Designing a minibinder for redox-active disulfide protein 2

The target is redox-active disulfide protein 2 from Planctomycetia, or possibly one domain of it.

Target sequence: MAKIQVLGTGCSKCGYLLKNAEAVVEERQAGDTVEKVDDIMEVLEFNPSALPALAIDGKVVSVGTVPSPTEIHQLIDQSNQRENL

Starting binder, 94 residues: GEEFDEENYKRVLESLKNFAKRMEELLNRSSDPKARRLAEKARDMADKLIDMLQRMRARAGSGSDDDKDAIEELMAMAQKFMAKMMKKIEKMMS

Predicted starting complex, target first:
């Protein structure tokens, strides 16, 4: 189970990132959650170097791009695997 | 379409720098722990916004509309941030 956080505002990339993350969470059916973090005070607490950003369980894993659904699957798997090792 | 407004970008950066200076002055002047902590946080957040805007602008160069869109959205967020923090500080200090 992972908490997926999309950091950003209403820009085009932010929308695509959220859509991709929602699709991945729905496809995985693993109890993962997606939330959009669009309050700048909250976004800045993650210390992203660019927007939009993707975080998993509070850790920024992608900045300034829109990872594909395949890439997001891999990022979630990598996050889960680190925790189990 | 609309071309990236470099003058407005520079104005927002200058506003953030001035805001950070004002927060540092407030931090140095205030004896109230809550006011000092809020001013320090506001200064640090403004510094992060400045750095982020500059990094995104440097990466964007002259080419990408998606990058310009992201910078413009962050500029709008920065202006809202400054207004929100000023309201918080005014209530605390009044």
């Amino acid at each position: 189970m992972a908490k997926i956080q999309v950091l950003g505002t209403g820009c085009s990339k932010c929308g695509y990132l959220l859509k991709n993350a929602e699709a991945v969470v729905e496809e995985r059916q693993a109890g993962d959650t997606v939330e959009k973090v669009d309050d700048i005070m909250e976004v800045l607490e993650f210390n992203p170097s660019a927007l939009p950003a993707l975080a998993i369980d509070g850790k920024v894993v992608s900045v300034g791009t829109v990872p594909s659904p395949t890439e997001i699957h891999q990022l979630i798997d990598q996050s889960n695997q680190r925790e189990n090792l | 379409g609309e071309e990236f407004d470099e003058e407005n970008y520079k104005r927002v950066l200058e506003s953030l720098k001035n805001f950070a200076k004002r927060m540092e002055e407030l931090l140095n002047r205030s004896s109230d722990p809550k006011a000092r902590r809020l001013a320090e946080k506001a200064r640090d957040m403004a510094d992060k916004l400045i750095d982020m805007l500059q990094r995104m602008r440097a990466r964007a160069g002259s080419g990408s509309d998606d990058d310009k869109d992201a910078i413009e959205e962050l500029m709008a967020m920065a202006q809202k941030f400054m207004a929100k923090m000023m309201k918080k500080i005014e209530k605390m200090m009044s």

The target's site spans the Thr9–Cys11 loop, neighboring Ser12, Lys13 and Tyr16, Asp39, a hydrophobic helical patch (Ile40, Met41, Leu44) and the Asn47–Leu51 loop. All structures and binding outcomes here are computational predictions, not assay results.

Each candidate alters the template, the best design so far. Changed residues belong to the binder, and the partners they touch belong to the target.

1. In helix 3, Asp67 forms a salt bridge with Lys13, and Lys88 grazes Met41. Would changing Asp67 to Glu and Lys88 to Phe beat the template? Probably not; predicted binding falls short. Neither new residue keeps a steady contact. The bridge may need aspartate's shorter reach, though either change could be responsible.

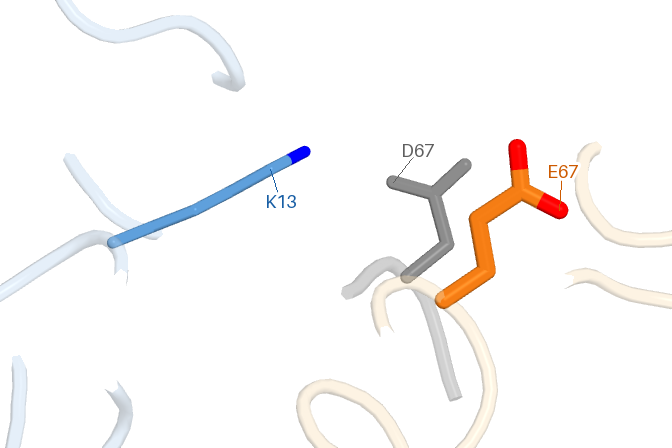
Asp67 to Glu near target Lys13, with the old side chain gray, the new one orange and the target blue. The close-ups each come from a single predicted structure, whose polar contacts are dashed; the description keeps to bonds found in a majority of the models.

2. In helix 2, Met45 rests on Met41 and Leu44, and Met56 on Ala50. Which way do Met45 to Gly and Met56 to Ala push predicted binding? Downward. Gly45 only brushes Leu44 and Ala56 has no steady partner, although binder Phe81 gains Leu44. Lost hydrophobic contact at one or both positions is a plausible cause.

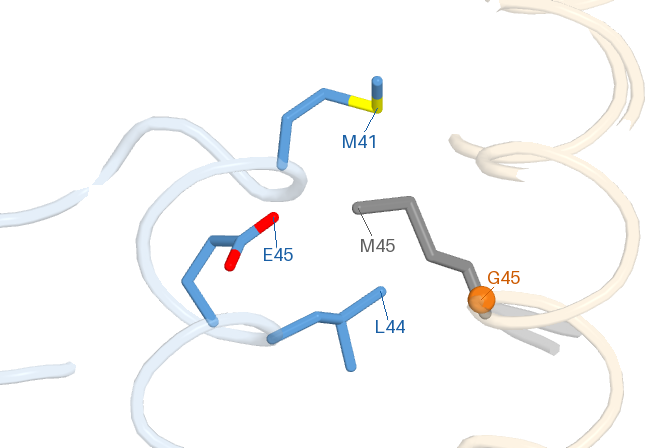
Met45 to Gly beside target Met41, Leu44 and Glu45.

3. Helix 2's Lys41 pairs with target Glu45, while Met45 covers Met41 and Leu44. Are Lys41 to Arg and Met45 to Ala predicted to make a better binder? No, a comparable one. Both new residues lean on Met41, which binder Met85 leaves. The salt bridge and the bulk at 45 both appear dispensable.

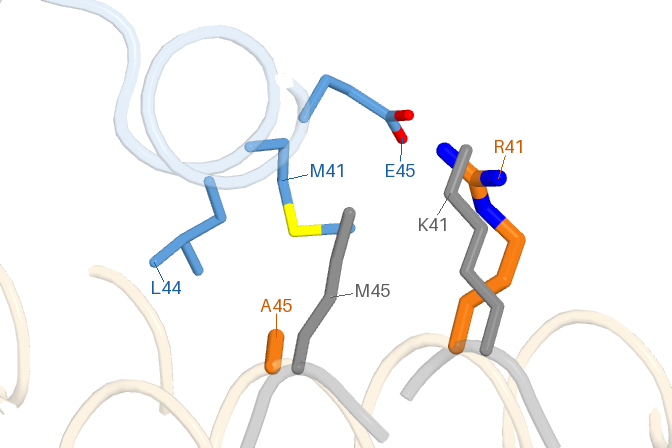
Met45 to Ala and Lys41 to Arg near target Met41, Leu44 and Glu45.

4. Helix 2's Met52 lies along Pro48, Ser49, Ala50 and Leu51; helix 3's Phe81 touches Met41. Would Met52 to Asn with Phe81 to Tyr outperform the template? Probably not; it is predicted far worse, with no reliable bound arrangement. Both changes add polar groups at largely hydrophobic contacts, where shedding water may be costly.

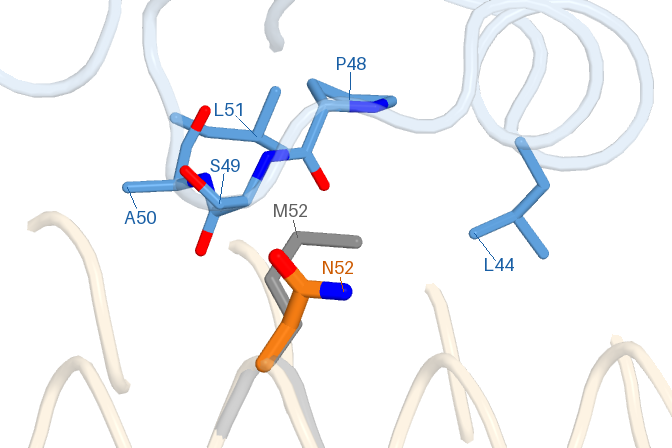
Met52 to Asn, laid onto the template's pose, beside target Leu44 and Pro48–Leu51.

5. Met56 touches Ala50, and helix 3's Asp66 lies against Lys13. Where do Met56 to Lys and Asp66 to Met send predicted binding? Sharply downward. The complex cannot be modelled with confidence. Putting a charge on a nonpolar contact could hurt, as could removing an acid beside a lysine.

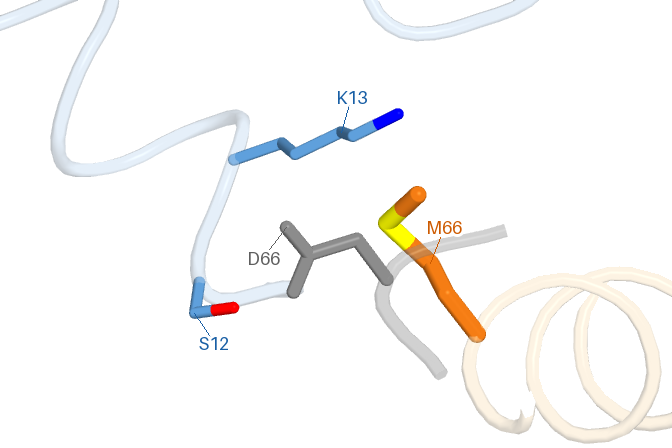
Asp66 to Met near target Ser12 and Lys13.

6. Helix 2's Lys48 hydrogen-bonds to Asn47, and helix 3's Met85 touches Met41. Do Lys48 to Ile and Met85 to Tyr improve predicted binding? No, it is far worse, and the binder's placement becomes uncertain. Isoleucine's side chain cannot hydrogen-bond, and tyrosine may fit poorly where flexible methionine sat.

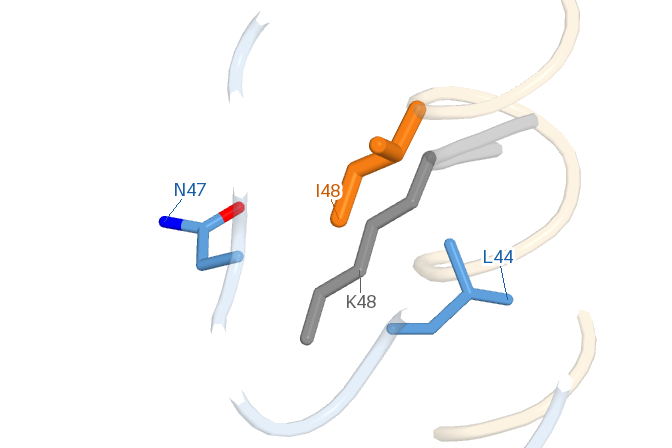
Lys48 to Ile near target Leu44 and Asn47.

7. Met56 meets Ala50, while helix 3's Glu73 hydrogen-bonds to Thr9 and lies over Gly10 and Cys11. If built, would Met56 to Ile with Glu73 to Val beat the template? Probably not; the prediction is much poorer. No dependable complex emerges. Both replacements branch near the backbone, which may compromise their reach and their helices.

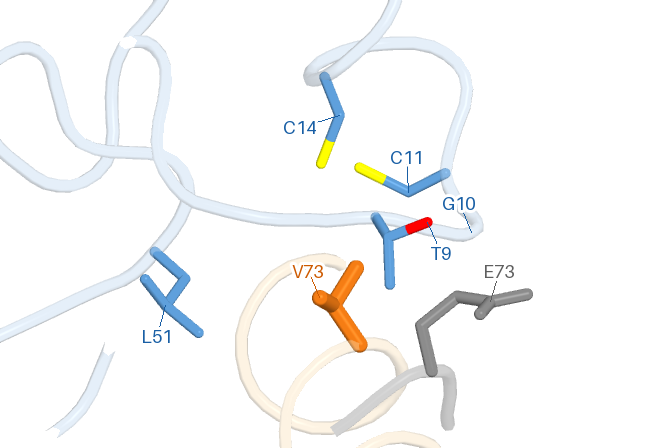
Glu73 to Val near target Thr9, Gly10, Cys11, Cys14 and Leu51.

8. Binder Lys41 forms its salt bridge with Glu45. Which way does Lys41 to Arg alone move predicted binding? It stays about level. Arginine makes the same bridge, so the two positive side chains seem interchangeable here.

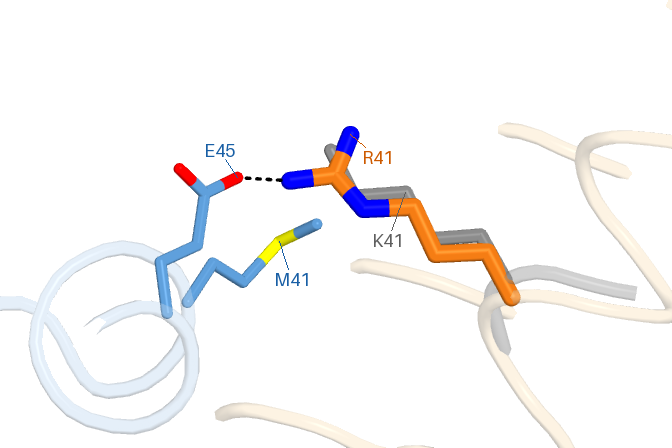
Lys41 to Arg near target Met41 and Glu45.

9. Helix 2's Arg59 touches Gly64, and Glu73 engages Thr9–Cys11. Is Arg59 to Tyr with Glu73 to Arg predicted to bind better? Yes, and it becomes the template. Tyr59 has no steady partner, but Arg73 hydrogen-bonds to Gly10's backbone and touches Cys11. The binder also gains contacts from Arg55 to Ser49, Met56 to Leu51 and Ala70 to Cys11, suggesting a closer fit against both loops.

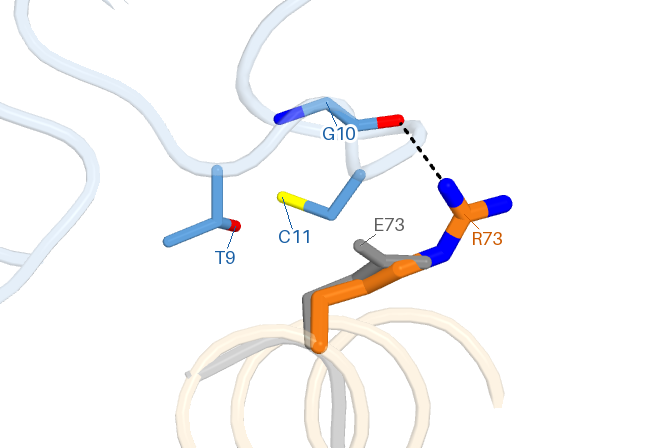
Glu73 to Arg beside target Thr9, Gly10 and Cys11.

10. Lys48 now bonds to Leu44's backbone, and Arg73 to Gly10's. Would Lys48 to Asn and Arg73 to His beat the template? Most likely, yes; predicted binding improves and both are kept. Asn48 hydrogen-bonds to Asn47, and His73 lies across Thr9–Cys11. Binder Phe81 gains Ile40 and Leu44, and Met45 gains Glu45, though Leu49 leaves Ile40 and Met56 leaves Leu51. Shorter polar side chains may let the helices settle closer.

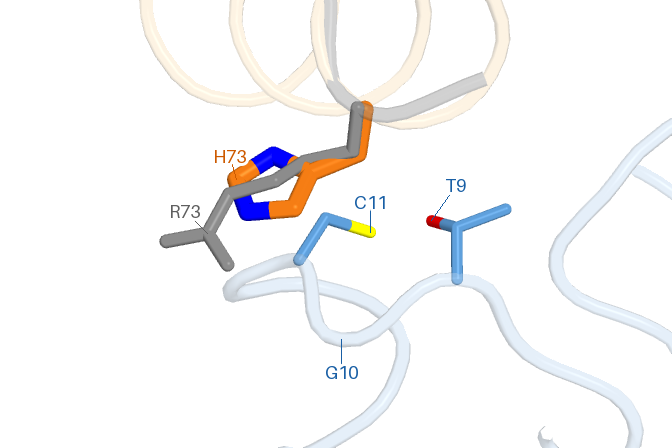
Arg73 to His beside target Thr9, Gly10 and Cys11.

11. Met52 still spans Pro48–Leu51. In which direction does Met52 to Leu push predicted binding? Steeply downward. Leucine reaches only Ala50 and Leu51, while binder Phe81 loses Ile40 and Leu44, and Met45 loses Glu45. Hydrophobicity alone seems insufficient; this loop probably needs methionine's long, unbranched chain.

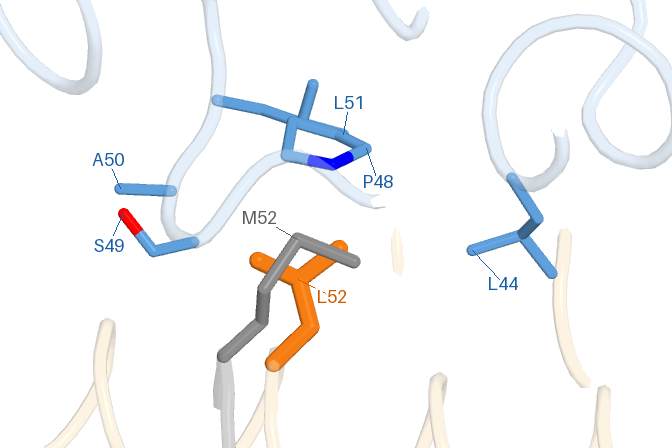
Met52 to Leu beside target Leu44 and Pro48–Leu51.

12. Met56 touches Ala50, and Phe81 covers Ile40, Met41 and Leu44. Are Met56 to Leu and Phe81 to Tyr predicted to improve the binder? No, it is far worse. Leu56 lacks steady contact, Tyr81 loses Ile40, and neighboring contacts rearrange. Leucine's shorter reach or tyrosine's hydroxyl could be the cause.

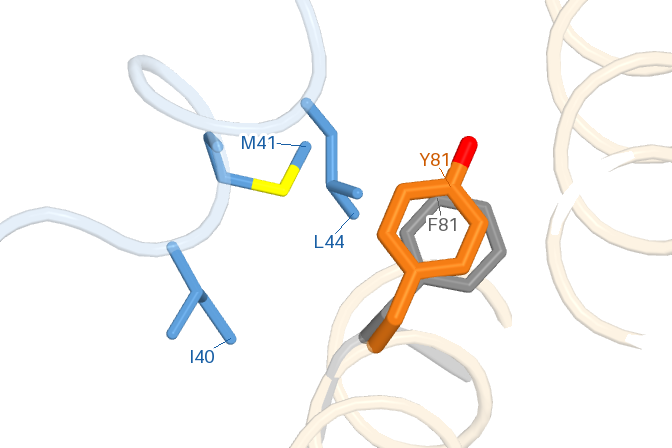
Phe81 to Tyr beside target Ile40, Met41 and Leu44.

13. Helix 3's Met77 sits against Thr9 and Ile40. Would Met77 to Ala outdo the template? Most likely, yes; it is predicted better and carried forward. Alanine keeps both partners, while binder Asn48 gains Leu44 and Leu49 regains Ile40. Methionine was probably bulkier than this spot requires.

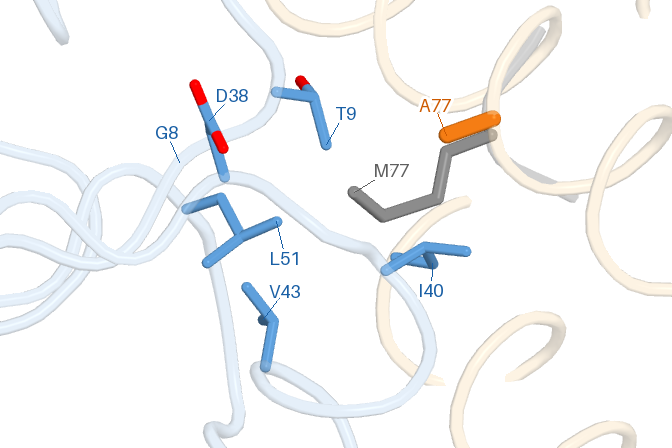
Met77 to Ala near target Thr9, Ile40, Val43 and Leu51.

14. In helix 2, Leu49 touches Ile40 and Leu44, and Arg55 bonds to Ser49's backbone. Where do Leu49 to Phe and Arg55 to Tyr take predicted binding? Far downward. Phe49 keeps its partners, but Tyr55 shifts to Ala50 without the hydrogen bond. Binder Asp66 gains a bond to Ser12, yet losses include Lys84's salt bridge with Asp39 and Ala77's contact with Thr9. The rings may nudge the binder out of position.

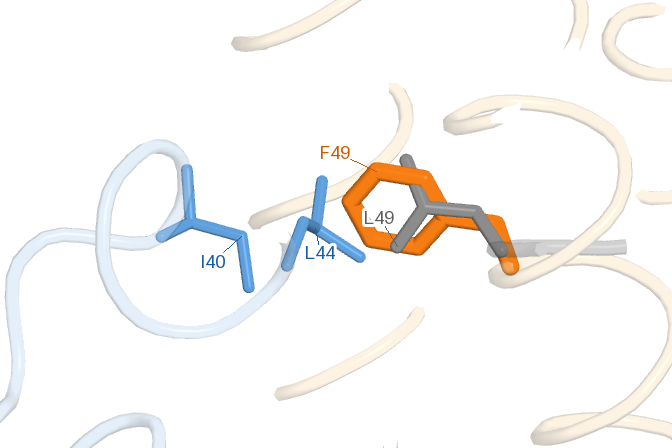
Leu49 to Phe beside target Ile40 and Leu44.

15. Met45 touches Met41, Leu44 and Glu45, and Arg55 holds Ser49. Do Met45 to Gly and Arg55 to Asn give a better predicted binder? Yes, and this becomes the template. Asn55 preserves the backbone bond, Gly45 merely skims Leu44, and binder Asn48 loses its bond to Asn47. These contacts do not explain the gain. Gly45 also appeared in candidate 2, which casts suspicion on Ala56 there.

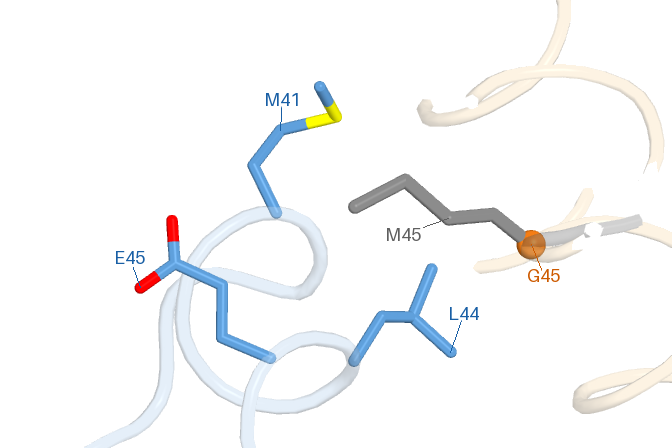
Met45 to Gly beside target Met41, Leu44 and Glu45.

16. Met56 lies on Ala50 and Leu51, and Lys88 grazes Met41. Would Met56 to Glu with Lys88 to Arg beat the template? Probably not; predicted binding drops. Glu56 bonds to Leu51's backbone, Arg88 stays marginal, and binder Ala77 loses Thr9. The hydrogen bond may not repay the lost nonpolar contact.

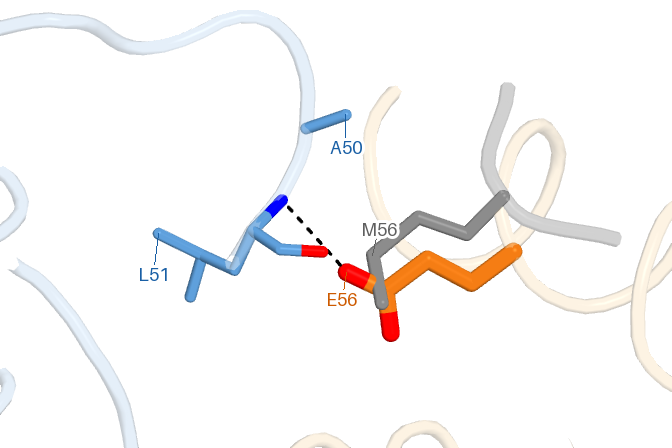
Met56 to Glu beside target Ala50 and Leu51.

17. Glu3, in a loop, and Glu90, in helix 3, have no steady partners. Which way do Glu3 to Lys and Glu90 to Lys push predicted binding? It hardly moves, so the template stays. Neither lysine engages the target, which probably explains why reversing the charges matters little.

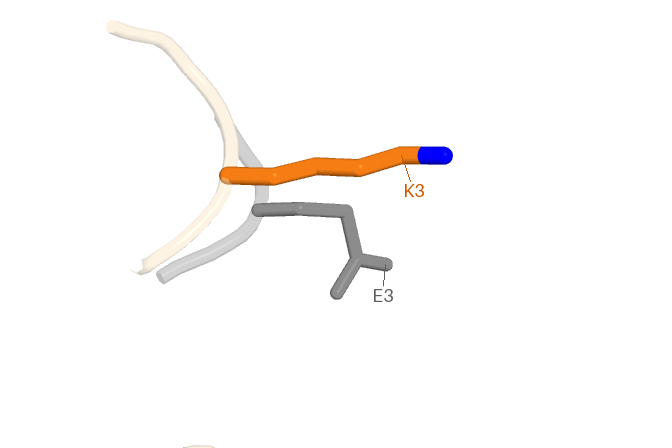
Glu3 to Lys, with no target residue close enough to draw.

The best design is candidate 15, carrying Gly45, Asn48, Asn55, Tyr59, His73 and Ala77. It is predicted to bind far better than the start, with a confidently modelled interface.

Final sequence: GEEFDEENYKRVLESLKNFAKRMEELLNRSSDPKARRLAEKARDGADNLIDMLQNMRAYAGSGSDDDKDAIEHLMAAAQKFMAKMMKKIEKMMS

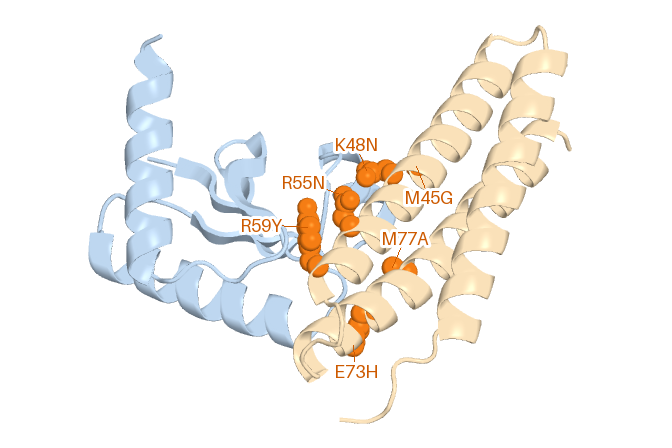
The final complex, with the target pale blue, the binder pale orange and side chains that differ from the start as orange spheres.

The predictions favor methionine at binder position 52, along target Pro48–Leu51, and probably at 56, although every replacement there came with a second change. The target's Ile40, Met41 and Leu44 patch suits the binder's nonpolar Leu49, Phe81 and Met85, with small Ala77 beside it; position 45 needs no bulk.

Around that core, the favored design places histidine at 73 over the target's Thr9–Cys11 loop and asparagines at 48 and 55 to bond with the backbone of target Pro48 and Ser49. It keeps Asp66 and Asp67 by target Lys13, Asp69 by Ser12, and Lys84 by Asp39. The clearest thing to avoid is leucine at 52. On the weaker evidence of paired changes, the predictions also disfavor valine at 73, isoleucine at 48, tyrosine at 81 or 85, and aromatic rings at 49 and 55.